An isoleucine on a strand of the bacterial [ribosomal protein bS18]-alanine N-acetyltransferase lay among the aromatic side chains of a 92-residue minibinder. Around it, this target offered more strand surface and a stretch of loops, with acidic side chains and accessible backbone. Every structure and every effect on binding described here was predicted by computation, and none was measured.

Target sequence: MLQANNYIIENFSERHLAAVIEIEEISNPTPWKEQTFKNILSSRTLSFVIISGQNVIGFCIASKVADECHLQNISVTASFRKQGIGKYILDTLIKRCALYELQNIILEVRESNKGAQEFYRKNNFNPIGKRKDYYKLGEQRESAVLMSLILP

Starting binder: MNYNKELEEAIKKIEKLKEKTEKLVKEIIKKAEGDEEYEANYLLFIFQKAVNKIKRMKSLSKEEKEKYEELKEEMFDALEKLQKLAEKVKRR

The two are predicted to dock like this:
């Protein structure tokens, strides 16, 4: 399905910021604010973008915390969805984590976001807990499902 | 290679135990209710992290032997809790 050689991976940097913000605003019903992405640039995390031709088509925001990778945000532009790029991004993150000898990848996802949960389960993540009232849902709050992938 | 025979043999035993523990968790999840899936997966996650840390050890030097014993304790504590959870779901 996906030919891995068609794409370029670059560490997330200031030059990607505008493209990443655009993808986020289109893709996320509750988008991260621009300042959040700027703060990530100053910390130099495990984060990267995926490029087709000269265009950023997706991104991964992740950080090292002790011996774990915390996957904070992953996105693919609409025109490139359903082509296995999400899995390619996740496999790329896994390879980066192995270079740093990290033990696992951990993430939070909205309890209502069954599509994302299914995507992670298909990629060998398991739900390991729940954080009550973690996400905003209008004037109320929604639980997060905590999911983990153990690395070899 | 700095590994000794004791560590190599321990890792082989721990790998067999890991396989059995993973199978145990699959059986627990088949009968799990409420938050029991989360509990089983969390305990397995703790167990697997300890296993991976042991497998990354290069020797059982004095300092590493203390860490090794701590990791073994974490493994067996998690396994004991998994066994209790398995009995709970089985009795139901």
């Amino acid at each position: 399905m996906l030919q891995a050689n068609n794409y370029i991976i670059e560490n997330f940097s200031e030059r990607h910021l505008a493209a990443v913000i655009e993808i986020e605003e289109i893709s996320n019903p509750t988008p991260w604010k621009e300042q959040t992405f700027k703060n990530i640039l100053s910390s130099r995390t495990l984060s990267f973008v995926i490029i087709s031709g000269q265009n950023v088509i997706g991104f991964c925001i992740a950080s090292k915390v002790a011996d774990e990778c915390h996957l904070q945000n992953i996105s693919v532009t609409a025109s490139f969805r359903k082509q296995g790029i999400g899995k390619y991004i996740l496999d790329t993150l896994i390879k980066r984590c192995a270079l740093y000898e990290l033990q696992n990848i951990i993430l939070e996802v909205r309890e209502s976001n069954k599509g994302a949960q299914e995507f992670y389960r298909k990629n060998n993540f398991n739900p390991i807990g729940k954080r009550k009232d973690y996400y905003k849902l209008g004037e109320q709050r929604e639980s997060a499902v905590l999911m983990s992938l153990i690395l070899p | 290679m700095n590994y000794n025979k004791e560590l190599e043999e321990a890792i082989k035993k721990i790998e067999k135990l890991k396989e059995k523990t993973e199978k145990l968790v699959k059986e627990i999840i088949k009968k799990a209710e409420g938050d029991e899936e989360y509990e089983a997966n969390y305990l397995l996650f703790i167990f697997q992290k300890a296993v991976n840390k042991i497998k990354r050890m290069k020797s059982l030097s004095k300092e590493e032997k203390e860490k090794y014993e701590e990791l073994k304790e974490e493994m067996f504590d998690a396994l004991e809790k998994l066994q209790k959870l398995a009995e709970k779901v089985k009795r139901r």

The binder met the target with its second helix. Its Tyr38, Asn41, Tyr42 and Phe45 gathered around that isoleucine, Ile128, while farther along the helix Lys49 and Lys53 formed salt bridges and Asn52 and Arg56 hydrogen-bonded to target backbone. Each mutant was made from, and compared with, the working design, meaning the best binder up to that point.

The replacement Y42V shortened a binder tyrosine that rested on the target's Ile128. Predicted affinity decreased. Valine still reached Ile128, but the binder's Asn41 and Phe45 no longer did, suggesting that the larger ring had helped seat its neighbours.

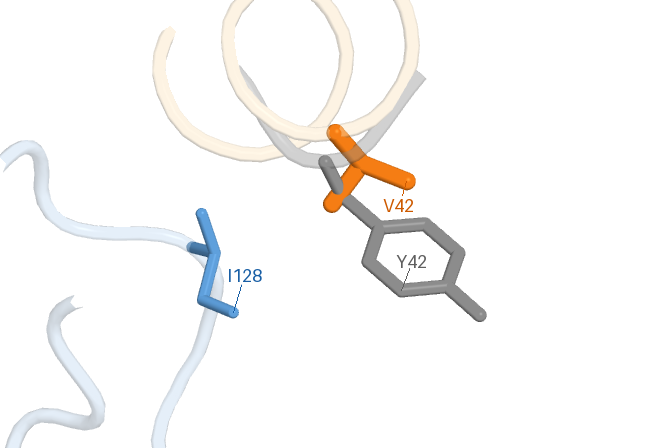
Y42V is shown beside target Ile128, with the old side chain in gray, the new one in orange and the target in blue. The close-ups each come from a single predicted structure, whose polar contacts are dashed; the description keeps to bonds found in a majority of the models.

F45V and K49A were made together. Phe45 had lain against the target's Asn104, Ile128, Ser148 and Ile150, while Lys49 had formed salt bridges with its Asp67 and Glu68 and touched Gln103. The mutant was far inferior by the score and could not be placed reliably on the target. Lost hydrophobic surface, lost charge pairing or both may have been responsible.

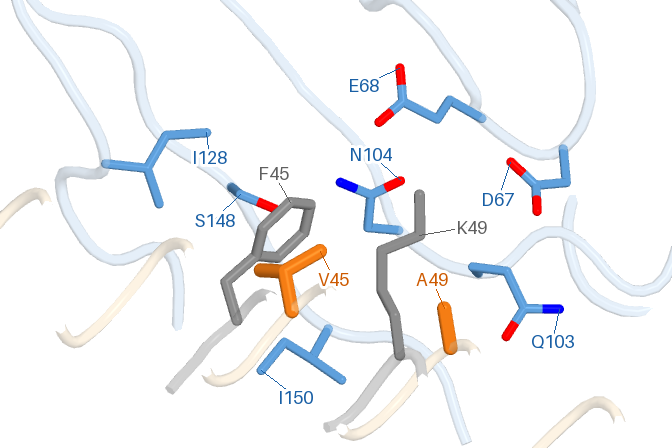
F45V and K49A are shown with target Asp67, Glu68, Asn104, Ile128 and Ile150.

Y38F removed the hydroxyl from a ring that covered the target from Pro127 to Lys130, and K49W put an indole in place of the lysine paired with target Asp67 and Glu68. The combination was predicted to be severely damaging, and no dependable bound arrangement emerged. Tryptophan cannot complement two carboxylates, a plausible cause, although the hydroxyl's part was not separated.

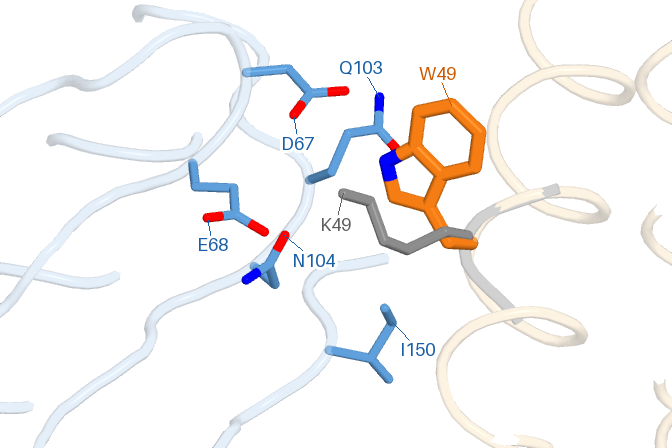
K49W is laid onto the earlier design's pose near target Asp67, Glu68 and Gln103.

E37I replaced the salt-bridge partner of the target's Arg121, and N52S shortened the asparagine bonded to the backbone of target Leu151. Predicted affinity was essentially unchanged, and the mutant was not adopted. Ile37 found no lasting partner, and Ser52 only grazed the target's Gln103 and Leu151. Neither original interaction seemed indispensable, perhaps because water competes well for such polar groups.

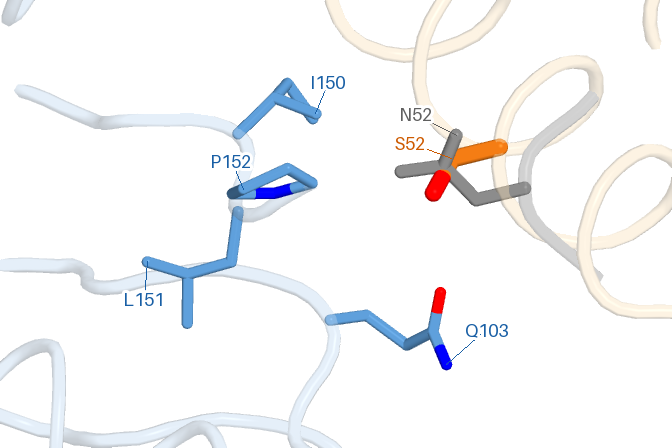
N52S appears with target Gln103, Ile150, Leu151 and Pro152.

Binder Arg56, which hydrogen-bonded to the backbone of the target's Glu101, Leu102 and Pro152, was changed alone in R56T. The result was inferior by the score. Threonine kept no consistent contact, probably because it lacked both the reach of arginine and its spread of hydrogen-bond donors.

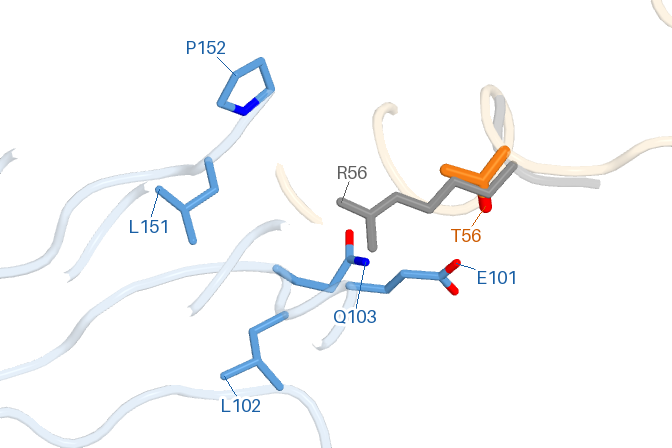
R56T is drawn with target Glu101, Leu102 and Pro152.

R56Y exchanged the same backbone-binding arginine, while Q48V altered a glutamine lying on target Ile150. The pair was predicted to be damaging. Val48 stayed on Ile150, but Tyr56 merely brushed target Pro152, and binder Asn41 lost touch with target Ile128. The missing arginine bonds offered a likely explanation, though a cost from valine could not be excluded.

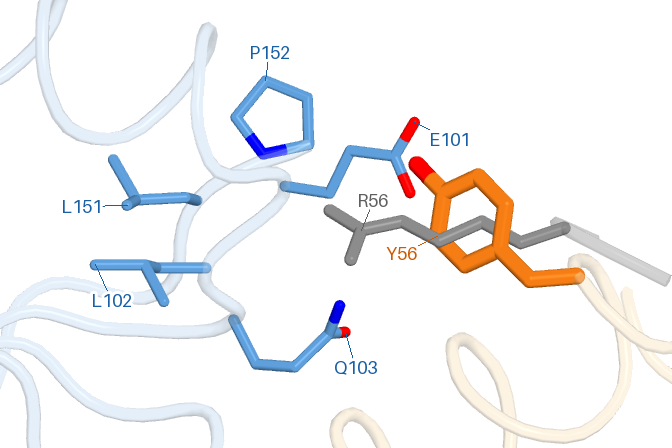
R56Y is shown near target Glu101, Leu102 and Pro152.

N41D turned an amide into a carboxylate. Asn41 had touched the target's Asn126 and Ile128 and hydrogen-bonded to the backbone of Pro127. Predicted affinity decreased sharply, and the binder's placement became uncertain. Since the shape hardly changed, charge was the likely cause: a carboxylate is costly to strip of water and is a poor neighbour for a backbone carbonyl.

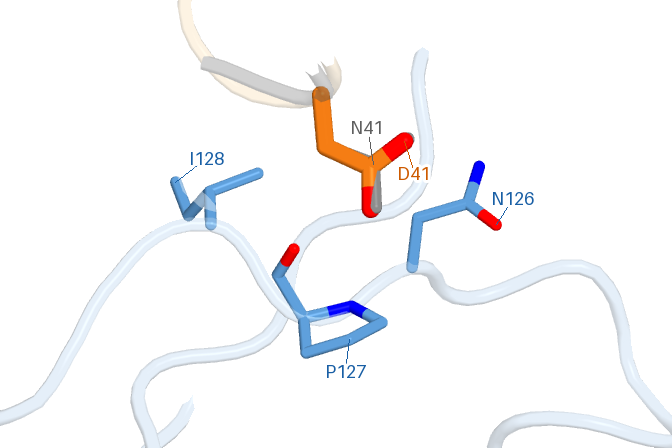
N41D is superimposed on the earlier design's pose beside target Asn126, Pro127 and Ile128.

Y38S removed the ring spanning target Pro127 to Lys130, and N52F introduced one where asparagine had bonded to target Leu151. By the score this mutant was greatly inferior, and it yielded no trustworthy complex. It may have left a gap over the strand, crowded the loop, or done both.

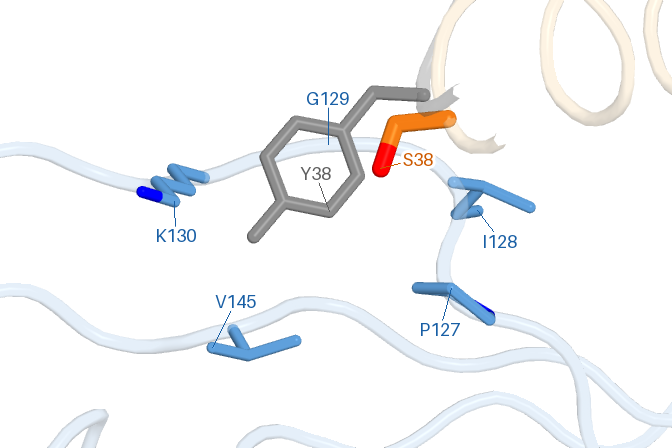
Y38S is shown against target Pro127, Ile128, Gly129 and Lys130.

N52F, again removing the partner of target Leu151, was then combined with Y42H, at the tyrosine on target Ile128. These replacements were predicted to be highly damaging, with no well-defined binding mode. Suspicion fell on Phe52, which this mutant shared with the preceding one, but a polar histidine might also have suited the isoleucine poorly.

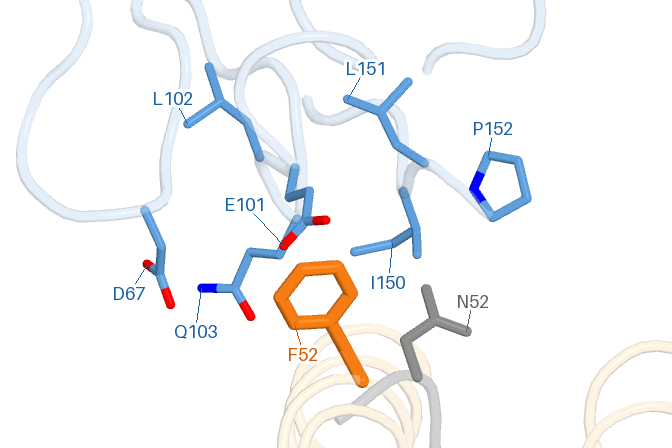
N52F appears among target Gln103, Ile150, Leu151 and Pro152.

N41S shortened the asparagine that met target Asn126, Pro127 and Ile128, and Q48M replaced the glutamine on target Ile150. A decrease in predicted affinity followed. Ser41 made only glancing contact with Pro127 and Ile128, Met48 had no stable partner, and binder Tyr38 slipped off Ile128. Thinner packing probably mattered, but neither replacement could be singled out.

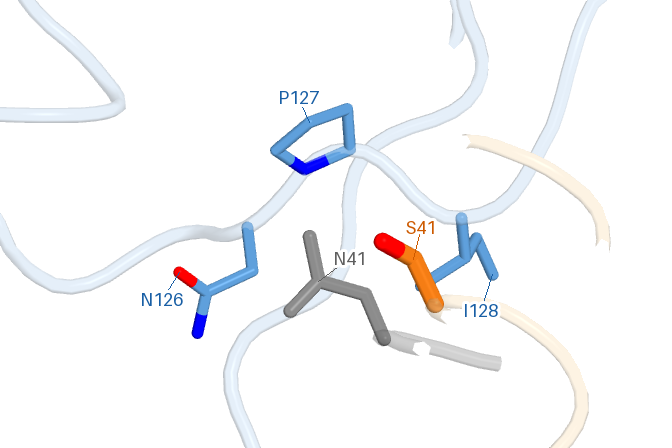
N41S is drawn beside target Asn126, Pro127 and Ile128.

N41E put a longer, acidic side chain in place of the amide bonded to target Pro127. It was far inferior by the score, and its position on the target was unresolved. The extra methylene did not relieve the problem seen with aspartate, strengthening the inference that this patch disfavoured negative charge.

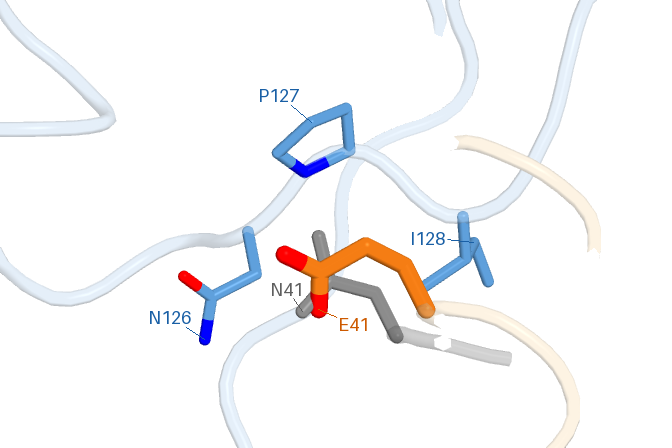
N41E is shown with target Asn126, Pro127 and Ile128.

F45L changed the ring that met the target's Asn104, Ile128, Ser148 and Ile150, while L71N changed a third-helix leucine with no persistent target contact. Predicted affinity increased, and this mutant became the working design. Leu45 retained Asn104 and Ile150, and Asn71 stayed off the target. Binder Asn41 lost contact with target Ile128, and binder Arg56 lost its bond to target Leu102. The contacts did not explain the gain, which could have come from either replacement.

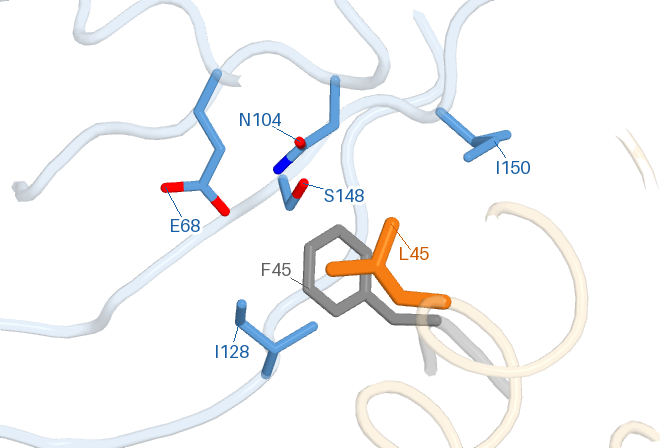
F45L is shown among target Asn104, Ile128, Ser148 and Ile150.

On this new background, N41Y replaced the asparagine that still touched target Asn126 and bonded to the backbone of Pro127. The change was predicted to be advantageous and was carried forward with F45L and L71N. Tyr41 lay against both target residues without that hydrogen bond. A broad, neutral ring against proline apparently more than repaid the lost polar interaction.

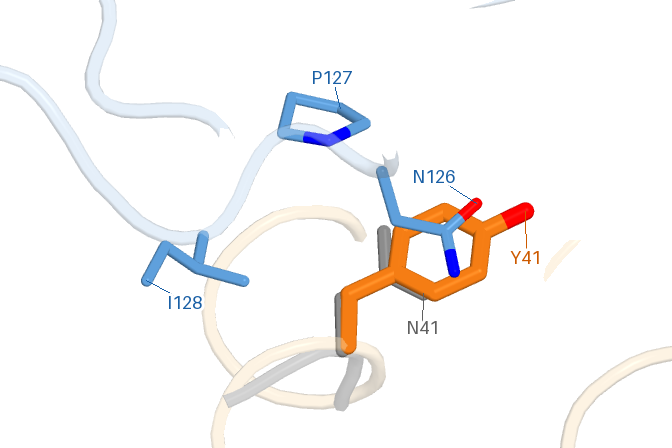
N41Y appears beside target Asn126, Pro127 and Ile128.

K49N substituted a short, neutral amide for the lysine that bridged the target's Asp67 and Glu68 and leaned on its Gln103 and Asn104. Predicted affinity decreased steeply. Asn49 formed no salt bridges and only skimmed target Gln103, Asn104 and Ile150. This single replacement pointed to a need for length and positive charge, consistent with the earlier mutants carrying alanine or tryptophan here.

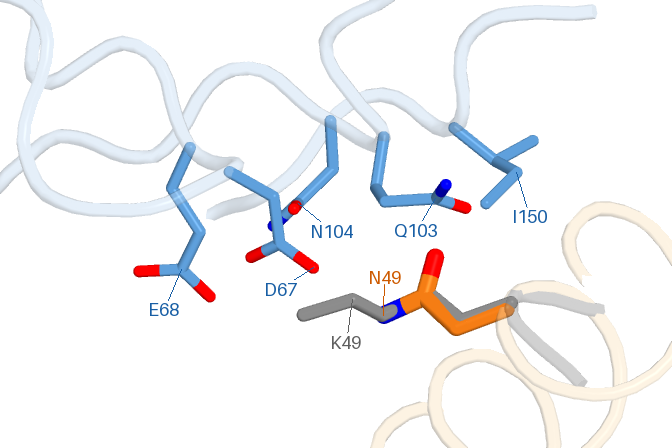
K49N is drawn with target Asp67, Glu68, Gln103 and Asn104.

N52L exchanged the amide bonded to the backbone of target Leu151 for a branched hydrocarbon. It proved inferior by the score. Leu52 settled against target Gln103, and binder Arg56 gained packing against target Glu101. Because serine had been tolerated alongside E37I, nonpolar bulk in a polar setting seemed a better explanation than the lost bond alone, and it also fitted both phenylalanine mutants.

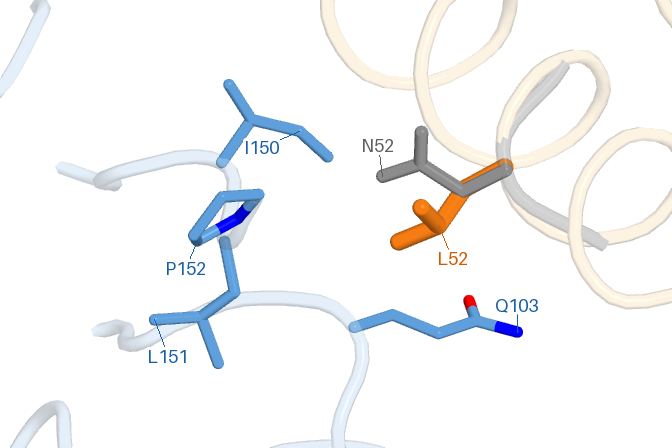
N52L is shown near target Gln103, Ile150 and Leu151.

N71Y put an aromatic ring on the third helix, where asparagine had made no regular contact with the target. It was predicted to be tolerated, with no clear gain, so the working design kept Asn71. Tyrosine likewise stayed clear of the target, presumably because this position lay outside the interface.

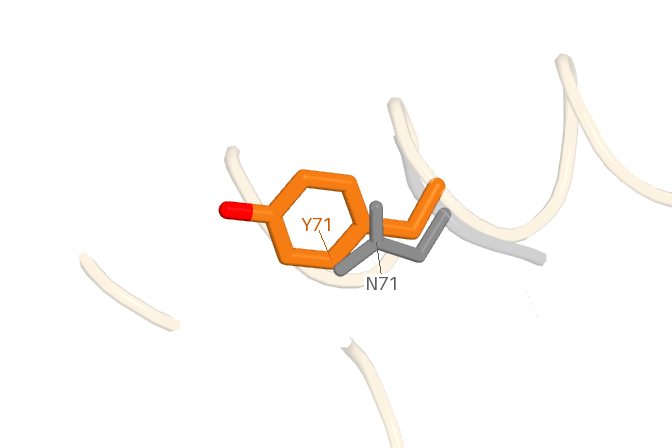
N71Y is shown with no target residue close enough to be drawn.

K49P replaced the lysine paired with target Asp67 and Glu68. With it came R56K, at the arginine that in the working design again bonded to target Leu102 as well as Glu101 and Pro152. The mutant was predicted to be very damaging. Pro49 touched only target Gln103, and Lys56 scarcely reached Gln103 and Pro152. New contacts from binder Leu44 to target Ile150 and from binder Leu45 to target Ser148 did not compensate. The loss of both polar anchors was the likely cause, and proline may also have strained the helix.

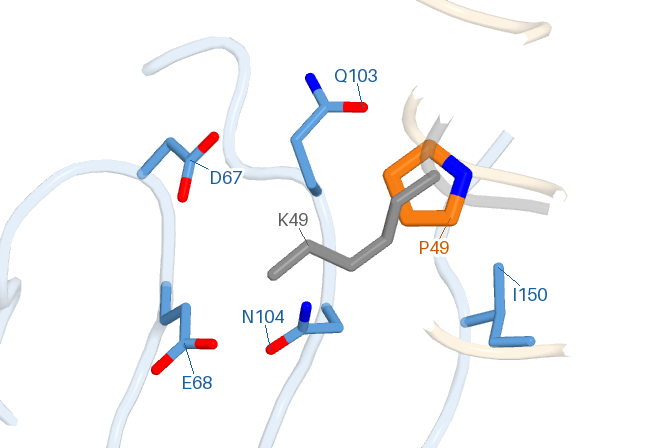
K49P appears with target Asp67, Glu68, Gln103 and Asn104.

Y41N withdrew the ring from target Asn126 and Pro127, while R56T removed the arginine from the backbone of target Glu101, Leu102 and Pro152. There was a large decrease in predicted affinity. Asn41 touched Asn126 and recovered its bond to Pro127, but Thr56 held no contact, and binder Glu37 no longer rested on Pro127. Both incoming residues had been the poorer choice in separate comparisons, so their costs probably combined.

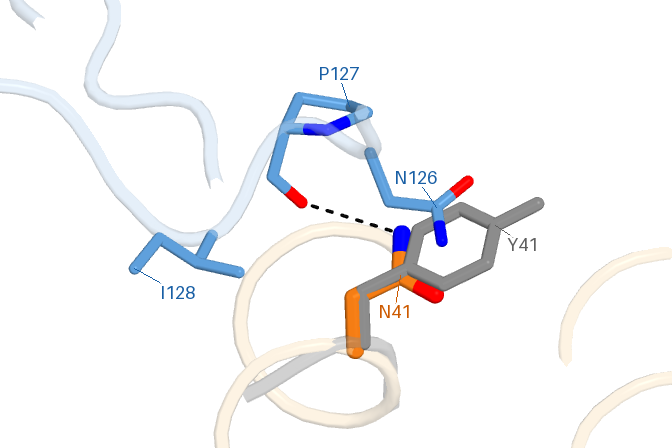
Y41N is drawn beside target Asn126, Pro127 and Ile128.

The best design overall carried N41Y, F45L and L71N. It was far superior to the starting binder by the score, and its interface was modelled with confidence.

Final binder: MNYNKELEEAIKKIEKLKEKTEKLVKEIIKKAEGDEEYEAYYLLLIFQKAVNKIKRMKSLSKEEKEKYEENKEEMFDALEKLQKLAEKVKRR

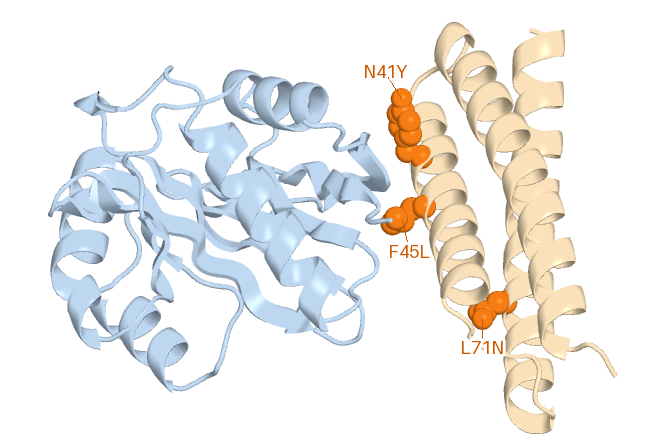
The whole final complex shows the target in pale blue and the binder in pale orange, with the side chains changed by N41Y, F45L and L71N as orange spheres.

For this target, the predictions favoured a helix with neutral packing groups toward one end and long cations toward the other. Over the target's Asn126 to Lys130, that meant tyrosines at binder positions 38, 41 and 42, although position 38 was never varied alone. Binder Leu45 and Gln48 covered target Ile150, with the preference for leucine seen only together with L71N. Beyond them, the predictions favoured lysine at 49 for the target's Asp67 and Glu68, a small polar residue at 52 beside its Leu151, and arginine at 56 for the backbone of its Glu101, Leu102 and Pro152.

Binder positions 37 and 71 appeared more permissive. The changes to avoid, as predicted, were an acid at 41, a small side chain such as valine at 42, hydrophobic bulk at 52, and the loss of the lysine at 49 or the arginine at 56.